Antibody variants against a YokE-like PH domain protein

Target, a YokE-like PH domain-containing protein from Mammaliicoccus: MDKFDEMYDKTDYSHMSVLYKTTALVTINEDCKGDCGLFINDMFIVILNKKCDESYFLVSLHNITQKNGFLSKKAILEFPIEEDKVTIDFSFAKDRDNFIDSLNGMIESIRQKHEEEIEKERQEEYKKRDKKNIKRNALICLTKN

Starting Fv, with heavy (HC) and light (LC) chains each numbered sequentially: VH: QVQLQESGPGLVKPSETLSLTCTVSGFSVSSYALHWVRQAPGKGLEWLGVIYKSGITNYNTPFTSRLTISVDTSKNQFSLKLSSVTAADTAVYYCARAKNSPFDHWGQGTLVTVSS VL: EIVLTQSPDFQSVTPKEKVTITCRASQSVFKLLHWYQQKPDQSPKLLIKHVKILKSGIPSRFSGSGSGTDFTLTINSLEAEDAATYYCQQSTRLPYTFGQGTKLEIK

Folding the sequences together gives this model.
Amino acid sequence: MDKFDEMYDKTDYSHMSVLYKTTALVTINEDCKGDCGLFINDMFIVILNKKCDESYFLVSLHNITQKNGFLSKKAILEFPIEEDKVTIDFSFAKDRDNFIDSLNGMIESIRQKHEEEIEKERQEEYKKRDKKNIKRNALICLTKN
Amino acid sequence: QVQLQESGPGLVKPSETLSLTCTVSGFSVSSYALHWVRQAPGKGLEWLGVIYKSGITNYNTPFTSRLTISVDTSKNQFSLKLSSVTAADTAVYYCARAKNSPFDHWGQGTLVTVSS
Amino acid sequence: EIVLTQSPDFQSVTPKEKVTITCRASQSVFKLLHWYQQKPDQSPKLLIKHVKILKSGIPSRFSGSGSGTDFTLTINSLEAEDAATYYCQQSTRLPYTFGQGTKLEIK
């Protein structure tokens, strides 16, 4: 973990508090796979190793799929806007469950703040009568989850 | 090192097709959403369109009938074609990579002049 | 389509002064608001992403704030190298849009 903490301190997120961190075997693509540090701050999941420097806006998360295989406990995160699947393989179900609980808790907190902001914007948008443009990207993802 | 480099003709005649290629290094074109942005001389930035990793494209409204963005994974390149150009299409054209939606790397830009 | 309006369009500034540039969105962009710096004859460079997150290598005199529709880029103590045009950009909805730009010059 210490080596991944040093990597995090060199990222764009270095001044953001880490609210949850762990290590796991991660696969995103051919260039980003292996043992990674996983960091959750108040906006992003950040995934780091020597070959991998990826981050995803938490509110963009569409779905979490859990799979159990022989000697694997997987969480598969889908980020449809980035068109990425992040496959995280934990040695133990307890570690996967803790990760998913922390992720969902953080996303719920962010979504509640965002719903409050969306409601304020809906009131302003009713004045302007231009509702259809608010549903394309992150707002659609946020309202559906 | 992540790099993007635009190439193509600097002069295009009115009514013809503007064709540009962006060659990338330090990452795969299949791993990121890839964008084109332009800037007319002395003016601001204008987003043209995106090609996603899936090959799905989306173009800014004024360009939907004239713009094509495509990718060539074997050459690690993506390209722009803008048909039926006029003097209003004279601009510096930039290719850009999106990471978490902002454009974290840009090409150096290439000026395309549309003139008789 | 989301219109981003920057203020001011142009500002002449003395070194070491605090500079504030605003960006107003016609609709909420939540936190998907980004700032770019463009020096003469150069491509844009990402300064700040998601309202307030400073890109690695950008001096700490730059900061961003705001949410929803009203956003601010601040340069706490202007340096001569900060003379440039600054753009806000939203990525909440397609088409992506930029503000019209704010040009800073040194007095």

All structures and all gains, losses and ties in binding were computed, not measured.

Candidate 1. With the starting design as the reference, LC I53P replaced a CDR-L2 isoleucine that lay against target Asp12, Tyr13, Met16 and Phe44. If this edit were made, binding would probably be severely compromised. No reliable pose emerged, so contacts could not explain the result, though proline may have distorted the loop.

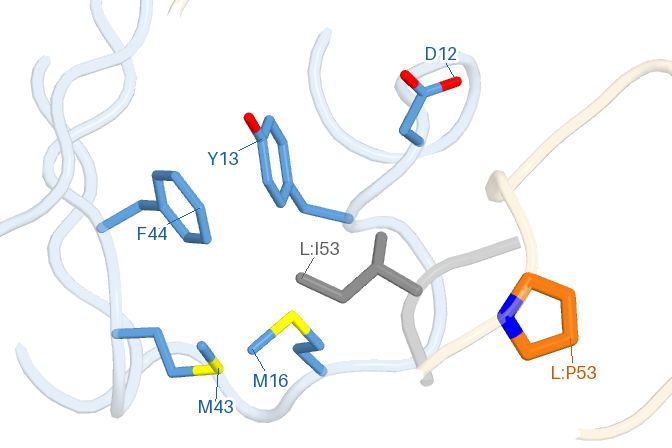
LC I53P laid onto the reference pose (old side chain gray, new orange), with target Asp12, Tyr13, Met16 and Phe44 in blue. Only one of the repeated predictions is pictured each time, with dashes for its possible hydrogen bonds; the text follows the consensus of the predictions, so the two can differ.

Candidate 2. HC N100K changed a CDR-H3 asparagine that touched target Phe44 and hydrogen-bonded to the backbone and side chain of Ser55. The variant was expected to bind less tightly than the reference. Lysine formed a salt bridge with target Glu54 and touched Ser55, Tyr56 and Glu82, apparently a poor exchange for the hydrogen bonds.

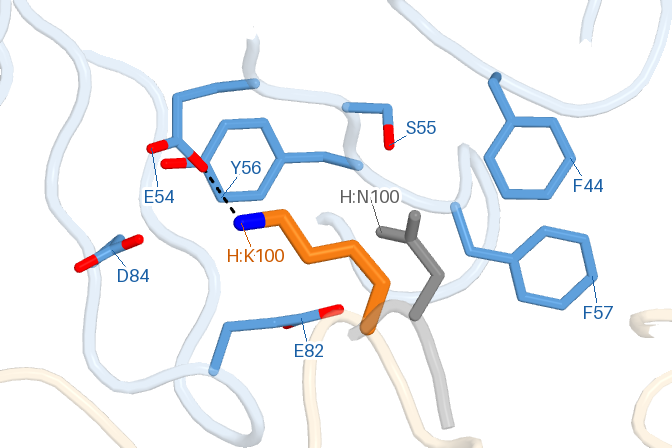
HC N100K with target Phe44, Glu54, Ser55 and Tyr56.

Candidate 3. LC F30M came with LC I53T. The CDR-L1 phenylalanine had contacted target Ile110, His114, Glu117 and Leu142, and the isoleucine the patch around Tyr13. In this mutant, predicted binding was diminished. Methionine reached only target His114 and Leu139, and threonine only Tyr13. Packing thinned at both sites, so neither edit could be blamed alone.

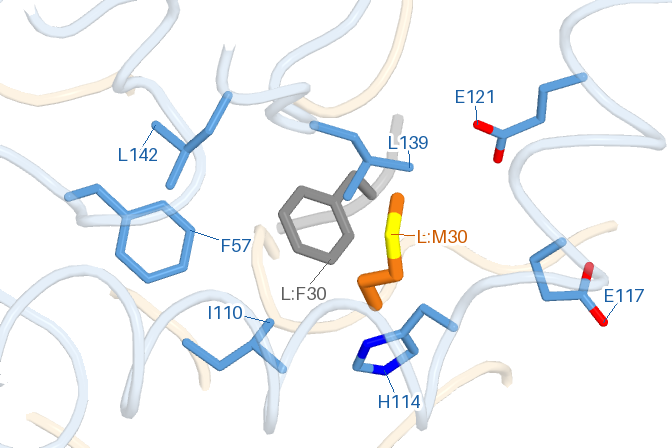
LC F30M with target Ile110, His114, Leu139 and Leu142.

Candidate 4. LC F30L alone removed the same ring from beside target Ile110 and His114. Once it was made, the modelled interaction was undermined. The pose shifted, and leucine touched target His114 and Leu139. Hydrophobicity seemed insufficient here without a broad aromatic face.

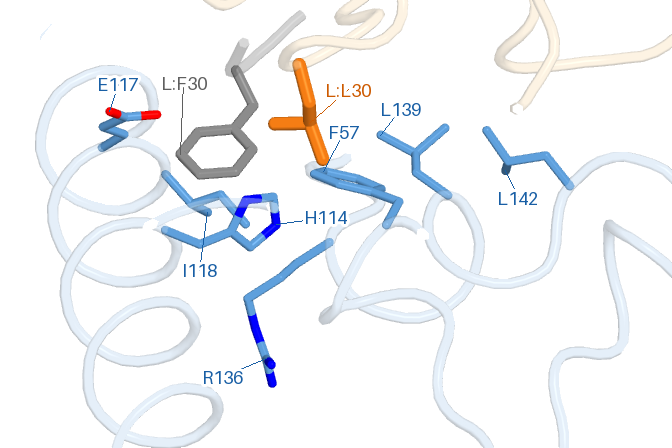
LC F30L with target His114, Glu117 and Leu139.

Candidate 5. HC Y52R replaced a CDR-H2 tyrosine resting on target Glu83. With this edit applied, binding was predicted to go up, and the candidate became the reference. Arginine kept the packing and added a salt bridge to Glu83, probably suiting that acidic loop better. Elsewhere, LC Lys31 gained a salt bridge to target Glu117.

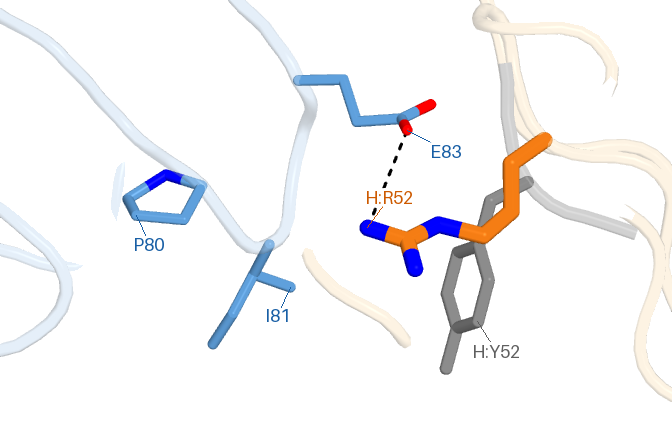
HC Y52R with target Pro80, Ile81 and Glu83.

Candidate 6. LC I53M changed the isoleucine that now touched target Asp12, Tyr13, Met16, Met43 and Phe44. The computed result was much weaker binding. Methionine lost Asp12 and Met43, and nearby LC Ser56 lost hydrogen bonds to target Thr11 and Asp12. A longer, unbranched side chain may have seated the loop poorly.

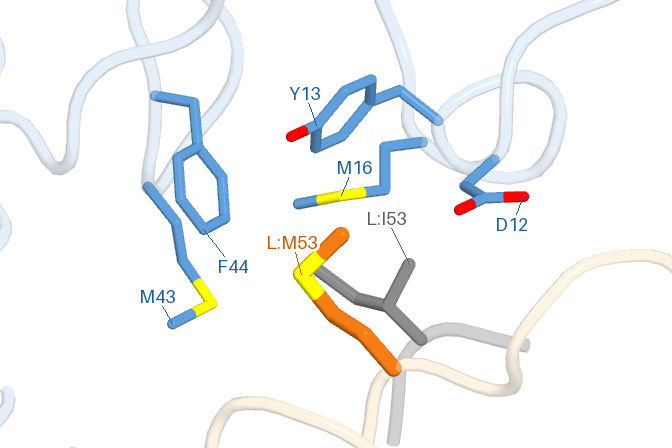
LC I53M with target Asp12, Tyr13, Met16, Met43 and Phe44.

Candidate 7. LC K55H replaced a CDR-L2 lysine salt-bridged to target Asp12. The variant was expected to bind about as well as the reference, which was retained. The pose moved and histidine only grazed Asp12. The bridge seemed dispensable, perhaps because LC Lys49 also paired with that aspartate.

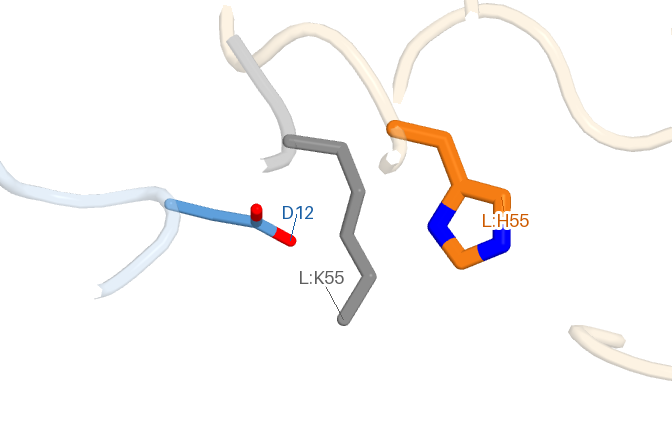
LC K55H with target Asp12.

Candidate 8. HC N100K recurred, now with HC Arg52 present, replacing the asparagine hydrogen-bonded to target Ser55. The mutant's predicted binding was again diminished. Lysine bridged to target Glu54 and Asp84 but merely leaned on Ser55 and Tyr56, suggesting that hydrogen-bond geometry mattered more than charge here.

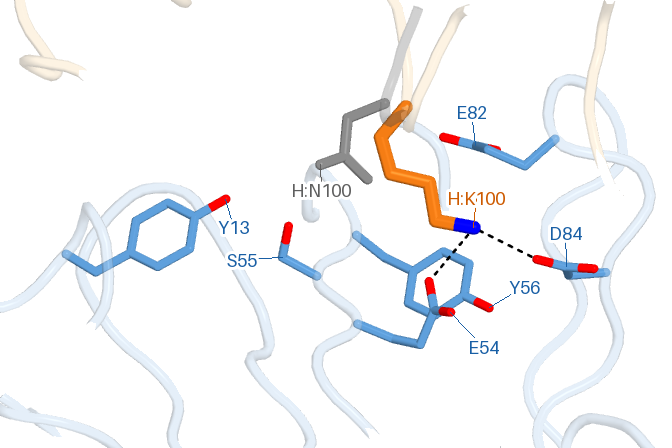
HC N100K with target Glu54, Ser55, Tyr56 and Asp84.

Candidate 9. HC K99Y changed a CDR-H3 lysine that hydrogen-bonded to the backbone of target Asp53. Once it was made, the modelled interaction was weakened. Tyrosine kept that bond and added others to Glu54 and the Ser55 backbone, so local contacts did not explain the decline. Losing a positive charge near acidic residues may have mattered, as may the loss of contact between LC Lys49 and target Tyr13.

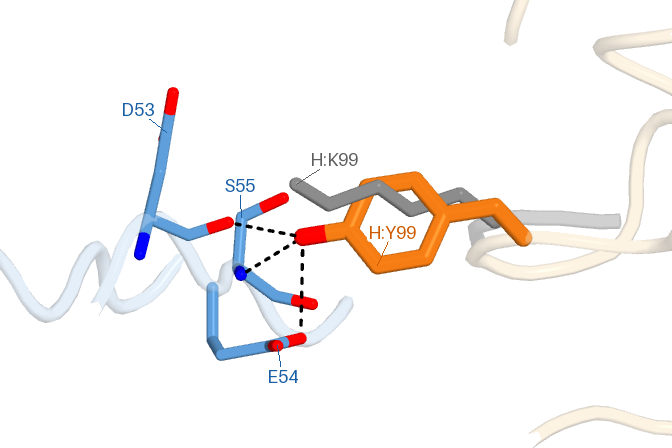
HC K99Y with target Asp53, Glu54 and Ser55.

Candidate 10. HC K53Y replaced a CDR-H2 lysine that formed a salt bridge with target Asp84 and hydrogen bonds to the backbone of Glu82 and Glu83. With this edit applied, binding was predicted to drop sharply. The complex could not be placed with confidence. Presumably a neutral ring could not match lysine's hold on this acidic loop.

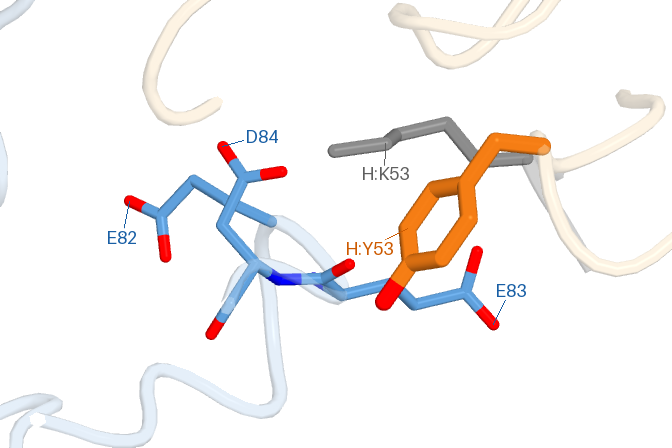
HC K53Y laid onto the reference pose, with target Glu82, Glu83 and Asp84.

Candidate 11. HC Y32R changed a CDR-H1 tyrosine that only brushed target Glu54. Tighter binding was computed, and this became the reference. Arginine formed a salt bridge with Glu54, its reach and charge probably turning a marginal contact into a useful one.

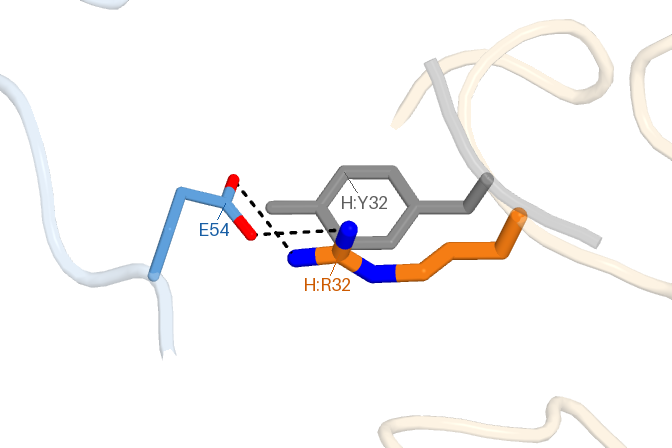
HC Y32R with target Glu54.

Candidate 12. LC L32R replaced a CDR-L1 leucine lying against target Phe57. The variant was expected to bind more tightly than the reference and took its place. Arginine kept the Phe57 contact and hydrogen-bonded to target Ser60. Its stem likely stood in for leucine while its polar tip reached further.

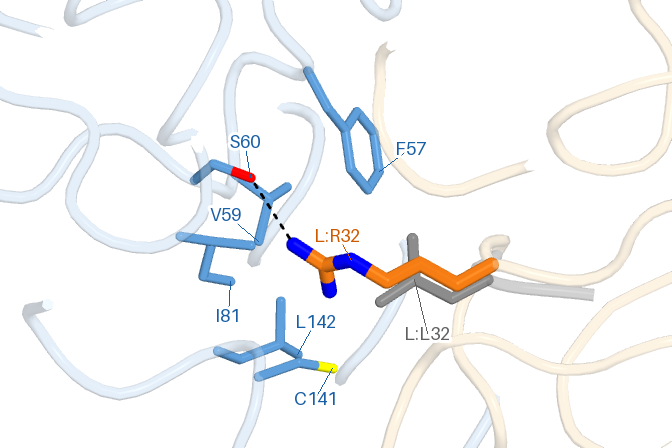
LC L32R with target Phe57, Val59 and Ser60.

Candidate 13. LC K52R and LC I53V came together in CDR-L2, where lysine had paired with target Asp42 and isoleucine had covered the patch around Tyr13 and Phe44. In this mutant, predicted binding was enhanced, and both edits entered the reference. Arginine kept the salt bridge and added packing against target Met43, while valine touched only Tyr13 and Met16. Arginine may have supplied the gain while valine was tolerated, but neither was tested alone.

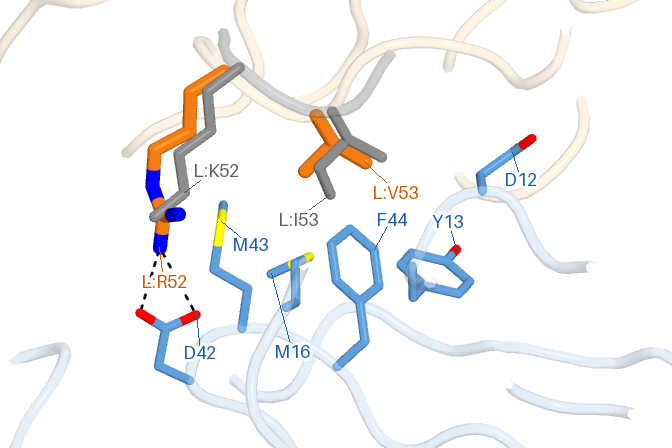
LC K52R and LC I53V with target Tyr13, Met16, Asp42 and Met43.

Candidate 14. LC R32Q and LC R52Y replaced the arginine at target Phe57 and Ser60 and the one at Asp42 and Met43, respectively. Once both were made, the modelled interaction was undermined. Glutamine kept Phe57 but lost the Ser60 bond, and tyrosine kept Met43 but traded the Asp42 salt bridge for a hydrogen bond. Either change could have been responsible.

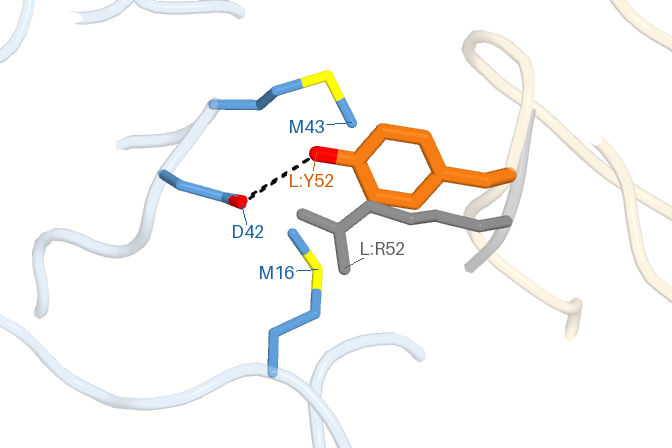
LC R52Y with target Met16, Asp42 and Met43.

Candidate 15. LC R32Y changed only the arginine contacting target Phe57 and Ser60. With this edit applied, binding was predicted to stay roughly flat, and the reference stood. Tyrosine preserved both contacts and also touched target Ile81. This position therefore seemed to reward packing plus a hydrogen bond to Ser60, with charge optional.

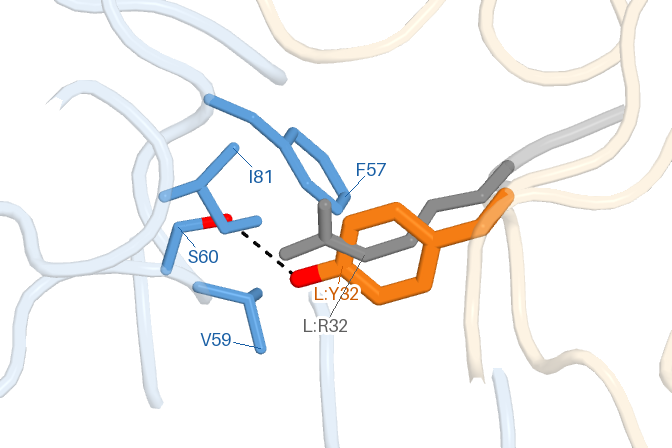
LC R32Y with target Phe57, Ser60 and Ile81.

Candidate 16. HC R32Q and LC S28I replaced the arginine paired with target Glu54 and a CDR-L1 serine by then hydrogen-bonded to target His114. Weaker binding was computed. Glutamine made no lasting contact, and isoleucine rested on target Ile118 instead of bonding to His114. The lost polar interactions were the likely cause, though their shares could not be separated.

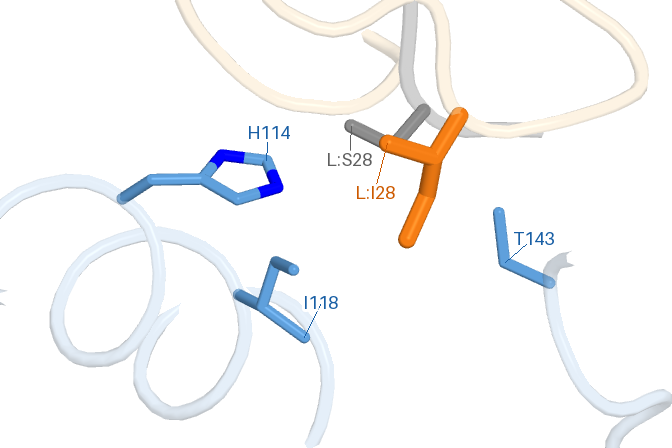
LC S28I with target His114, Ile118 and Thr143.

The best design overall was candidate 13, carrying HC Y32R and Y52R with LC L32R, K52R and I53V. It was predicted to bind far better than the start, and its interface was modelled with confidence.

Final sequence: VH: QVQLQESGPGLVKPSETLSLTCTVSGFSVSSRALHWVRQAPGKGLEWLGVIRKSGITNYNTPFTSRLTISVDTSKNQFSLKLSSVTAADTAVYYCARAKNSPFDHWGQGTLVTVSS VL: EIVLTQSPDFQSVTPKEKVTITCRASQSVFKRLHWYQQKPDQSPKLLIKHVRVLKSGIPSRFSGSGSGTDFTLTINSLEAEDAATYYCQQSTRLPYTFGQGTKLEIK

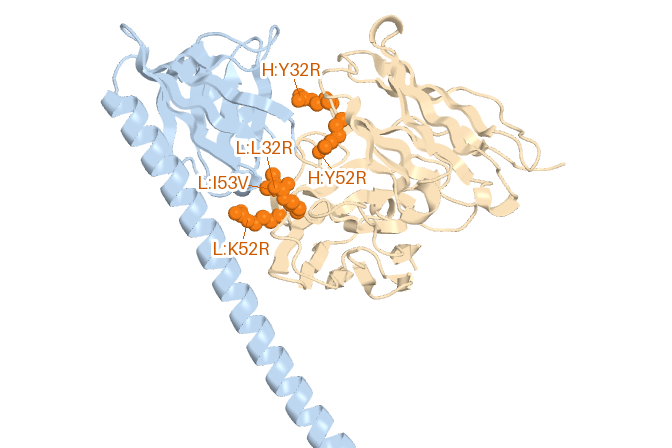
The final complex, with the target pale blue, the binder pale orange and side chains that differ from the start as orange spheres.

The predictions favored positive charge facing the target's acidic residues: arginine at HC 32 for Glu54, arginine at HC 52 for Glu83, and lysine at HC 53 for Asp84 and at HC 99 near Asp53. Arginine at LC 52, facing target Asp42, fitted this pattern but was only examined in paired edits. Charge did not help everywhere. HC 100 did better with asparagine hydrogen-bonded to target Ser55 than with lysine, and the salt bridge from LC 55 appeared optional.

On the light chain, the predictions favored phenylalanine at LC 30 against the target helix bearing Ile110 and His114, and arginine or tyrosine at LC 32 to span target Phe57 and Ser60. LC 53 suited a compact, branched hydrophobic residue beside target Tyr13 and Met16, either isoleucine or, alongside LC Arg52, valine. The clearest choices to avoid were proline or methionine at LC 53 and tyrosine at HC 53, followed by leucine at LC 30, tyrosine at HC 99 and lysine at HC 100.